# Shaping a minibinder for an XRE family regulator

This site asks a binder to do two kinds of chemistry side by side. Valines, leucines and prolines offer a greasy surface to cover, while nearby aspartates and exposed backbone groups need polar partners. The target is an XRE family transcriptional regulator from Actinomycetes, and the binder is a helical protein of 79 residues.

Target: MTNHPAVEQVASEVRAAMARKRKTANDLASVLKMSPHTAGSRLNAKVPFNVVEIDVIARWLDVDPATLLPSMQALAPSSPAGAA

Starting binder: SSKKKAAKIARYERIFRRVIREIEEEARRRGLSRARRRRAIRIAEQLFQLQIYSIEQGDDDDDVDEEEVVRIFFRLALR

Modelled complex:
Amino acid sequence: MTNHPAVEQVASEVRAAMARKRKTANDLASVLKMSPHTAGSRLNAKVPFNVVEIDVIARWLDVDPATLLPSMQALAPSSPAGAA
Amino acid sequence: SSKKKAAKIARYERIFRRVIREIEEEARRRGLSRARRRRAIRIAEQLFQLQIYSIEQGDDDDDVDEEEVVRIFFRLALR
């Protein structure tokens, strides 16, 4: 794993949601209006999905966008922070 | 360029503060539960951090209007 855990978590959730809906990487490229290469980079966590892309994907797959977002733990810095 | 990244991050920090303010106002207007309000703020925080990371990674297609970005955050956070 060479990418930030949050980026990988989002990509993993998008891949899972696409698999459940039987959508391909080419379908993603079409809906996001990008090349298959560019879409593949996002699905493989080489490049993070941005907010606009998450909005489109959630509506396209009819999923709650919260299921596509990284946990706050995955976004946190490596050092632990105390809970209040 | 690192100057462009820094300026874009500062813009999104301002957008995020605006989004939080607007979520609080909408929650008050609609009488949303504390749980729904907290969920919306959490989602907005997650979206903001993801967007900052996207900017830092240097993907350069970013001409989204500030008003459109605010609406997207709002839609996603309050869905």
């Amino acid at each position: 794993m060479t990418n930030h855990p949050a980026v990988e978590q989002v990509a993993s959730e998008v891949r899972a949601a696409m698999a459940r809906k039987r959508k391909t990487a080419n379908d993603l490229a079409s809906v996001l209006k990008m090349s298959p290469h560019t879409a593949g980079s996002r699905l493989n966590a080489k490049v993070p999905f941005n907010v606009v892309e998450i909005d489109v994907i959630a509506r396209w797959l009819d999923v709650d966008p919260a299921t596509l977002l990284p946990s706050m733990q995955a976004l946190a810095p490596s050092s632990p922070a105390g809970a209040a | 360029s690192s100057k462009k990244k820094a300026a874009k991050i500062a813009r999104y920090e301002r957008i995020f503060r605006r989004v939080i303010r607007e979520i609080e106002e909408e929650a008050r207007r609609r009488g949303l539960s504390r749980a729904r309000r907290r969920r919306a703020i959490r989602i907005a925080e997650q979206l903001f951090q993801l967007q900052i990371y996207s900017i830092e990674q240097g993907d350069d297609d970013d001409d989204v209007d500030e008003e459109e970005v605010v609406r997207i955050f709002f839609r996603l956070a309050l869905r």

All structures and outcomes here come from a structural model, so they are plausible predictions that no experiment has checked. Each round modifies the best design so far and is compared with it. Swapped residues always belong to the binder, and the residues they touch belong to the target.

## Round 1: R39A + L50F + L76M

On the binder's second helix, R39 forms a salt bridge with target D64, and L50 touches V10 and I54. On its third, L76 rests against D55 and P65.

Predicted affinity falls. F50 reaches more of the target, but A39 loses the bridge, M76 trades D55 for I54, and binder Q51 loses a backbone hydrogen bond. The lost polar contacts may outweigh the added packing.

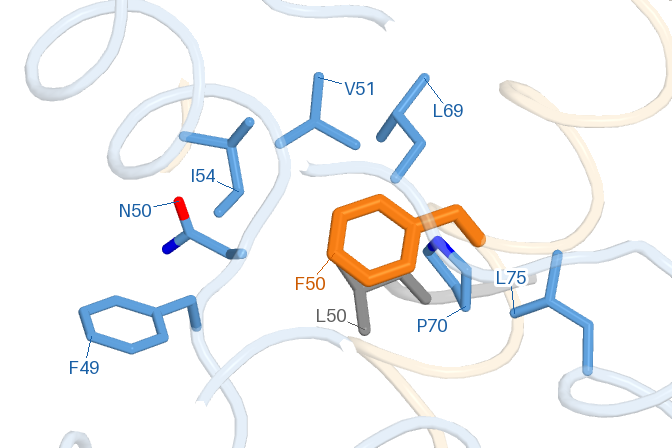
L50F near target V51, I54 and P70, with the old side chain gray, the new one orange and target residues blue. Each close-up shows one of several predicted models, with close polar atoms joined by dashes; the description keeps to bonds found in a majority of the models.

## Round 2: Q51M + Y53T

Both sit in the second helix: Q51 touches target V51 and hydrogen-bonds to its backbone, and Y53 leans on H4.

The prediction holds level, so neither swap is kept. M51 and T53 retain their packing partners. Methionine cannot make the hydrogen bond, but new contacts from binder L50 and Q57 may compensate.

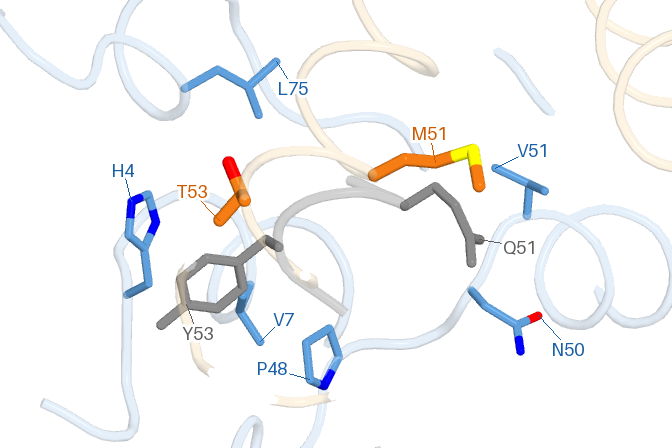
Q51M and Y53T with target H4, N50 and V51.

## Round 3: Q49N + L50F + Y53I

Q49, also in the second helix, touches target L75. L50 meets V10 and I54, and Y53 meets H4.

Predicted affinity is about unchanged, and the starting design stays. N49 and I53 keep the same partners, while F50 adds A6, V7, F49 and P70. A ring appears to fit here without the wider contact bringing a net gain.

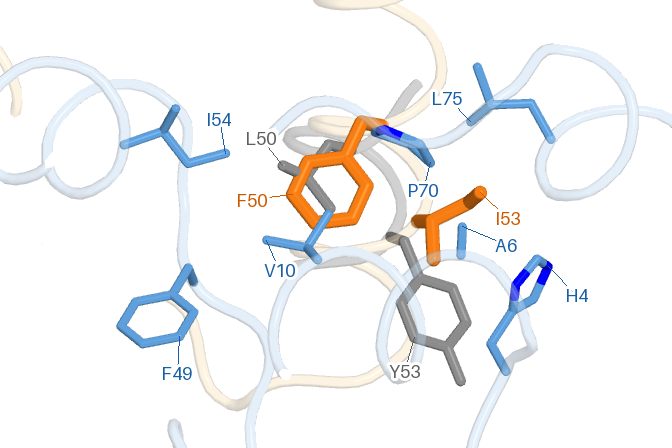
L50F and Y53I with target H4, V10, F49 and I54.

## Round 4: L50I + V64K

L50 lies against target V10 and I54, while V64, in the loop before the third helix, touches V52.

This design is predicted to bind more tightly and becomes the best so far. I50 keeps both partners and adds P70, and K64 still touches V52. Isoleucine's branching may suit this hollow, and lysine may complement nearby acidic groups, though no salt bridge appears. Either swap could be responsible.

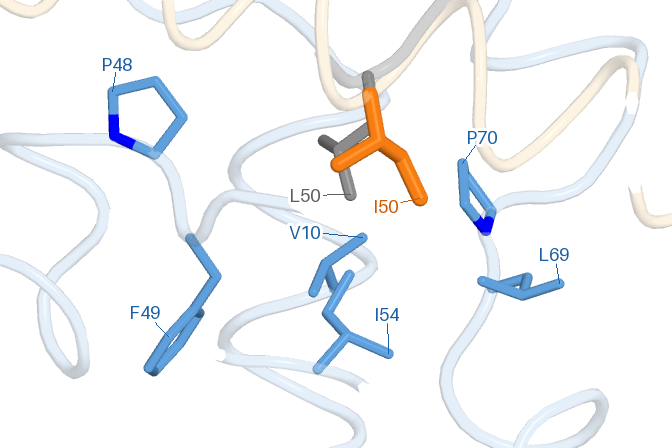
L50I among target V10, I54 and P70.

## Round 5: I43Y + R75S

I43, in the second helix, covers target A66 and L69. R75, in the third, bridges to D55 while lying near the like-charged R59.

The modelled interface deteriorates sharply, and the binder shifts position. Y43 now meets P70, M72 and L75, S75 has no lasting contact, and both the D55 and D64 bridges disappear. The ring may be too large for isoleucine's place, just as a charged anchor is removed.

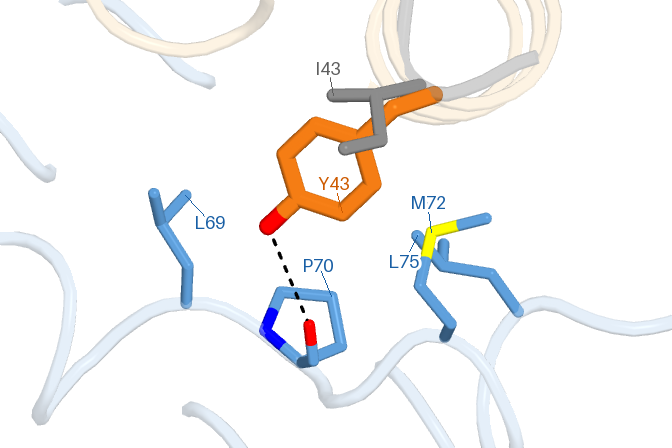
I43Y with target L69, P70, M72 and L75, the old binder overlaid on the new pose.

## Round 6: I72V + L76F

These third-helix neighbors both touch target D55, and L76 also touches P65.

The pair comes out far behind in the prediction. V72 adds V51, and F76 adds I54 and L69, but binder I43 and Q46 lose L69 and the R39 bridge breaks. The ring plausibly crowds the second helix away from its own contacts.

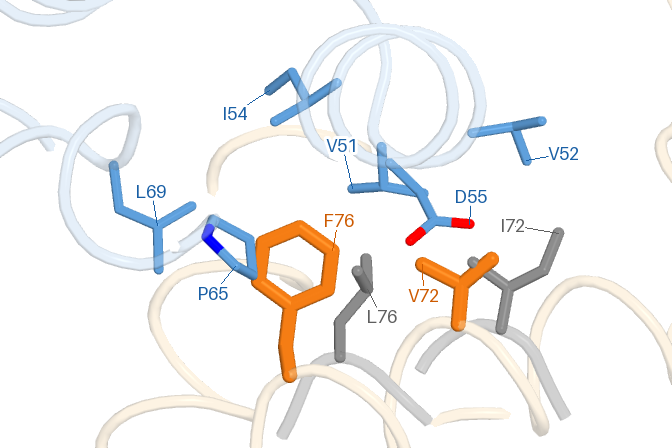
I72V and L76F near target I54, D55, P65 and L69.

## Round 7: L47K + L76R

L47, in the second helix, covers target V51 and L69, while L76 meets D55 and P65.

Predicted affinity drops steeply. K47 keeps its partners, but R76 retains only P65, without bridging to D55, and the R39 bridge is lost. Putting unpaired charges against a greasy surface probably costs too much in lost hydration.

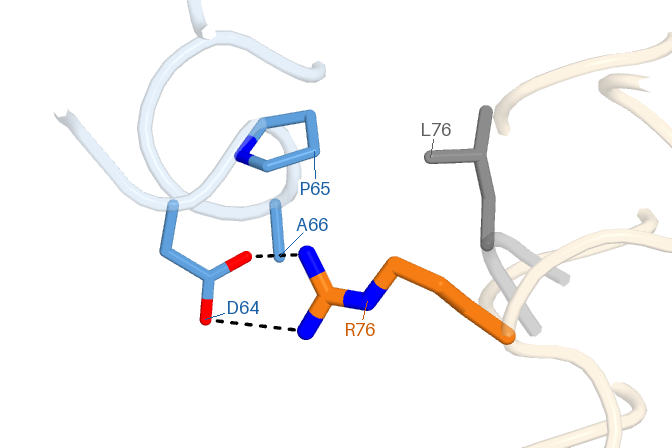
L76R near target D64, P65 and A66, the old binder overlaid on the new pose.

## Round 8: I43R + L47M + I72K

I43 and L47 share target L69 and touch A66 and V51 respectively. I72 sits against D55.

The design falls far behind in the prediction. The model cannot place the binder reliably, so there are no new contacts to interpret. Replacing two hydrophobic residues with charged ones is a likely cause.

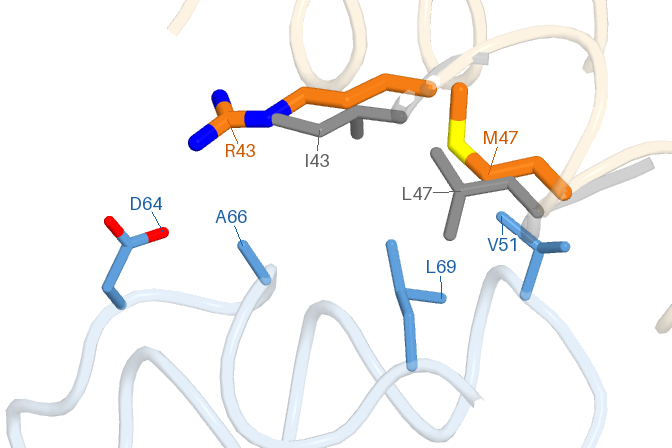
I43R and L47M with target V51, A66 and L69.

## Round 9: A7R + Y53L

A7, in the first helix, has no lasting target contact. In the current design, Y53 touches H4, A6 and V7 and hydrogen-bonds to the backbone of L75.

Predicted affinity rises, and both swaps are carried forward. Yet R7 stays off the target, L53 keeps only H4, and binder I50 loses V10. The contacts do not explain the gain.

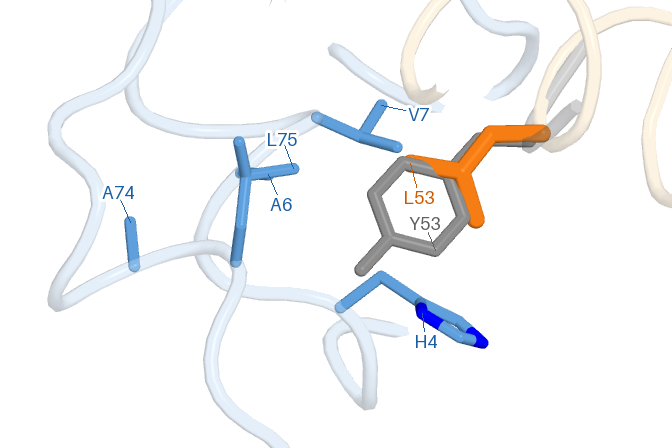
Y53L beside target H4, A6, V7 and L75.

## Round 10: S54A + D60V

S54, in the second helix, touches target N50. D60, in the following loop, has no regular partner.

The prediction barely moves, and neither swap is kept. A54 still touches N50 and V60 remains free, suggesting that the serine hydroxyl is dispensable.

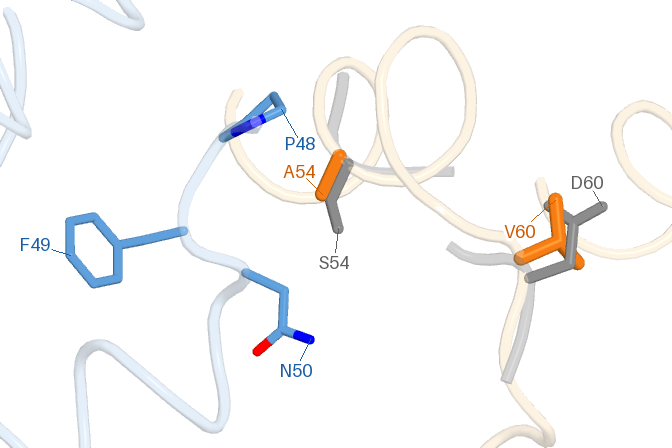
S54A and D60V with target P48, F49 and N50.

## Round 11: E45V + I50V + S54L

Along the second helix, E45 grazes target M72, I50 now meets N50, I54 and P70, and S54 touches N50.

The design is predicted to bind much more weakly. V45 still grazes M72, V50 keeps only P70, and L54 adds P48, while binder Q51 loses its hydrogen bond. Valine may underfill its site as leucine props the helix away.

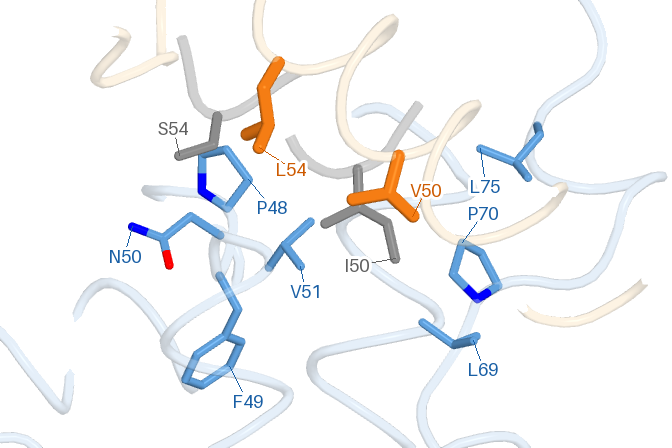
I50V and S54L near target P48, N50 and P70.

## Round 12: L53I + K64I

L53 leans on target H4, and K64 on V52.

The modelled interface deteriorates, although both contacts survive and I53 adds P48. The contacts offer no clear reason. Isoleucine at 53 was part of a neutral round earlier, which tentatively points to the loss of lysine.

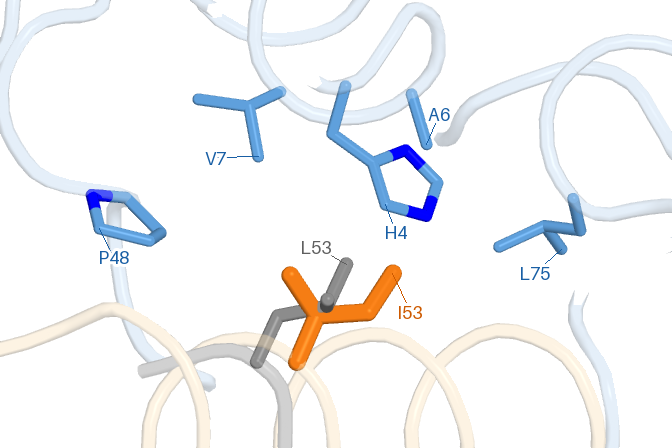
L53I with target H4, V7 and P48.

## Round 13: E45S + L47M

E45 only brushes target M72, whereas L47 sits on V51 and L69.

Predicted binding weakens. S45 loses touch, and M47 keeps both partners, but binder I43 slips off L69. Flexible methionine may support this cluster less well than leucine.

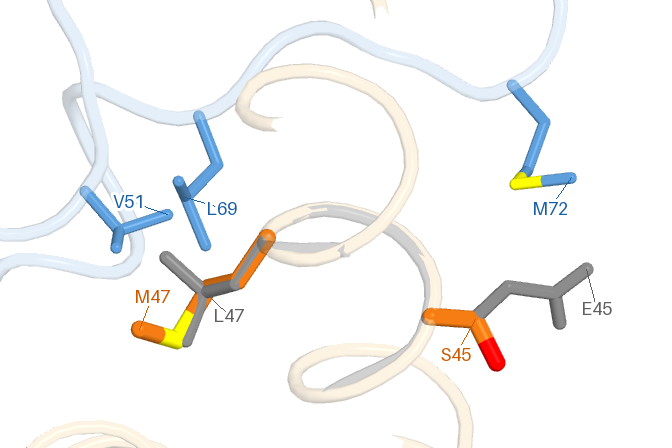
E45S and L47M with target V51, L69 and M72.

## Round 14: K64I + I72D + F73L

K64 touches target V52. In the third helix, I72 meets D55 and F73 meets V51.

These swaps come out behind in the prediction. I64 moves to N50, D72 puts a negative charge beside D55, and L73 hardly reaches V51. Repulsion and thinner packing probably outweigh a new bridge from binder D60 to target R42.

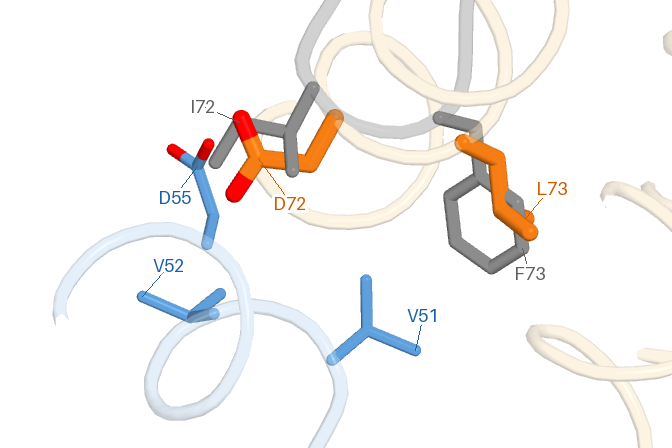
I72D and F73L beside target V51, V52 and D55.

## Round 15: I72Y + L76F

I72 and L76 both rest on target D55, with L76 extending to P65.

Predicted affinity falls a long way, even though both rings reach V51, Y72 hydrogen-bonds to D55 and F76 adds L69. The contacts alone do not explain this. F76 is shared with round 6, so excess bulk there is a reasonable suspect.

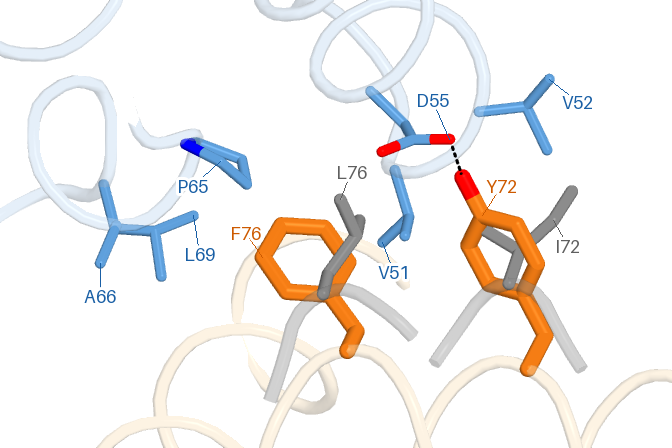
I72Y and L76F with target V51, D55, P65 and L69.

## Round 16: R39H + I50Y

R39 bridges to target D64, and I50 touches N50, I54 and P70.

The modelled interface deteriorates badly. Y50 spreads widely and hydrogen-bonds to the backbone of F49, but H39 loses D64, and binder I43 and Q46 lose L69. Since a ring at 50 was tolerated in round 3, the missing arginine or the added hydroxyl may matter more than aromaticity.

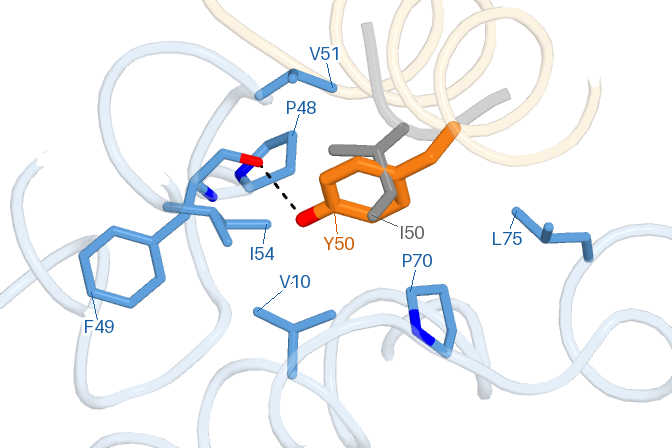
I50Y among target V10, F49, I54 and P70.

## Round 17: Q51E + F73Y

Q51 and F73 both touch target V51, with Q51 also hydrogen-bonding to its backbone.

The design is predicted to bind more weakly, although all these contacts persist. One possible reason is the cost of shielding a carboxylate and a hydroxyl from water beside the valine.

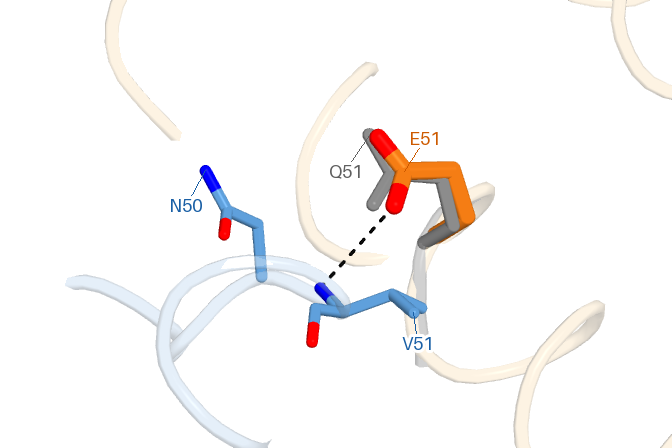
Q51E beside target N50 and V51.

## Round 18: S54A + Q57A + V69L

S54 touches target N50, and Q57, further along the second helix, touches P48. V69, in the third helix, has no lasting target contact.

The trio comes out ahead in the prediction and is kept. Both alanines retain their partners, and binder L69 just reaches V52. Small, helix-favoring residues may sit comfortably against this target loop. S54A brought no gain alongside D60V, so the other two swaps may matter more.

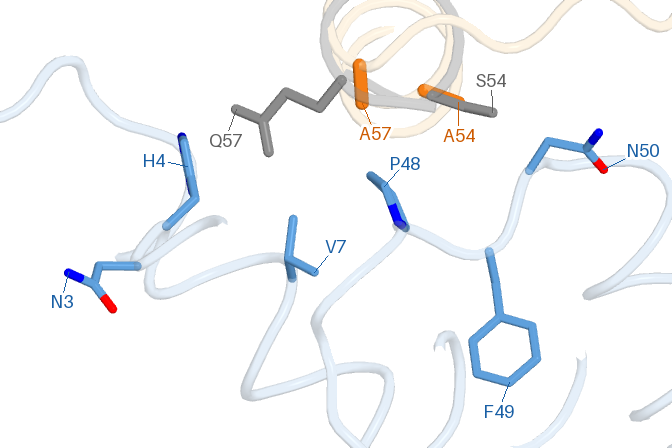
S54A and Q57A near target P48, F49 and N50.

## What this target wants

The best design overall comes from round 18. It carries A7R + L50I + Y53L + S54A + Q57A + V64K + V69L and is predicted, with a confidently modelled interface, to bind far more tightly than the start.

Final binder: SSKKKARKIARYERIFRRVIREIEEEARRRGLSRARRRRAIRIAEQLFQIQILAIEAGDDDDDKDEEELVRIFFRLALR

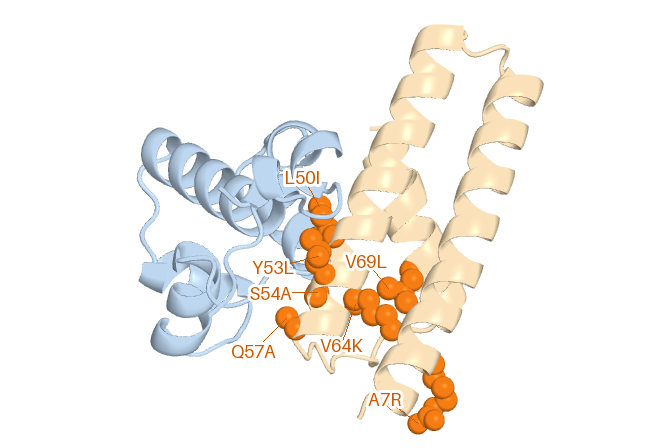
The final complex, with the target pale blue, the binder pale orange and side chains changed from the start as orange spheres.

Because swaps came in groups, the preferences at single positions are inferences. The predictions favor medium-sized aliphatic side chains at the center: binder I43 and L47 over target L69, I50 against I54 and P70, and I72 and L76 beside D55 and P65. Binder F73 covers target V51.

Around that center, they favor keeping binder R39 paired with target D64 and R75 with D55, while Q46, Q51 and R79 hydrogen-bond to the target backbone. Along the edge, they favor leucine at binder position 53, small residues at 54 and 57, and lysine at 64.

They disfavor charges at binder positions 43, 47, 72 and 76, rings at 43, 72 and 76, and removing the arginine at 39. Extra contacts alone are a poor guide: the modelled interface often deteriorates when a larger side chain gains partners while the second helix loses its hold on target D64 or L69.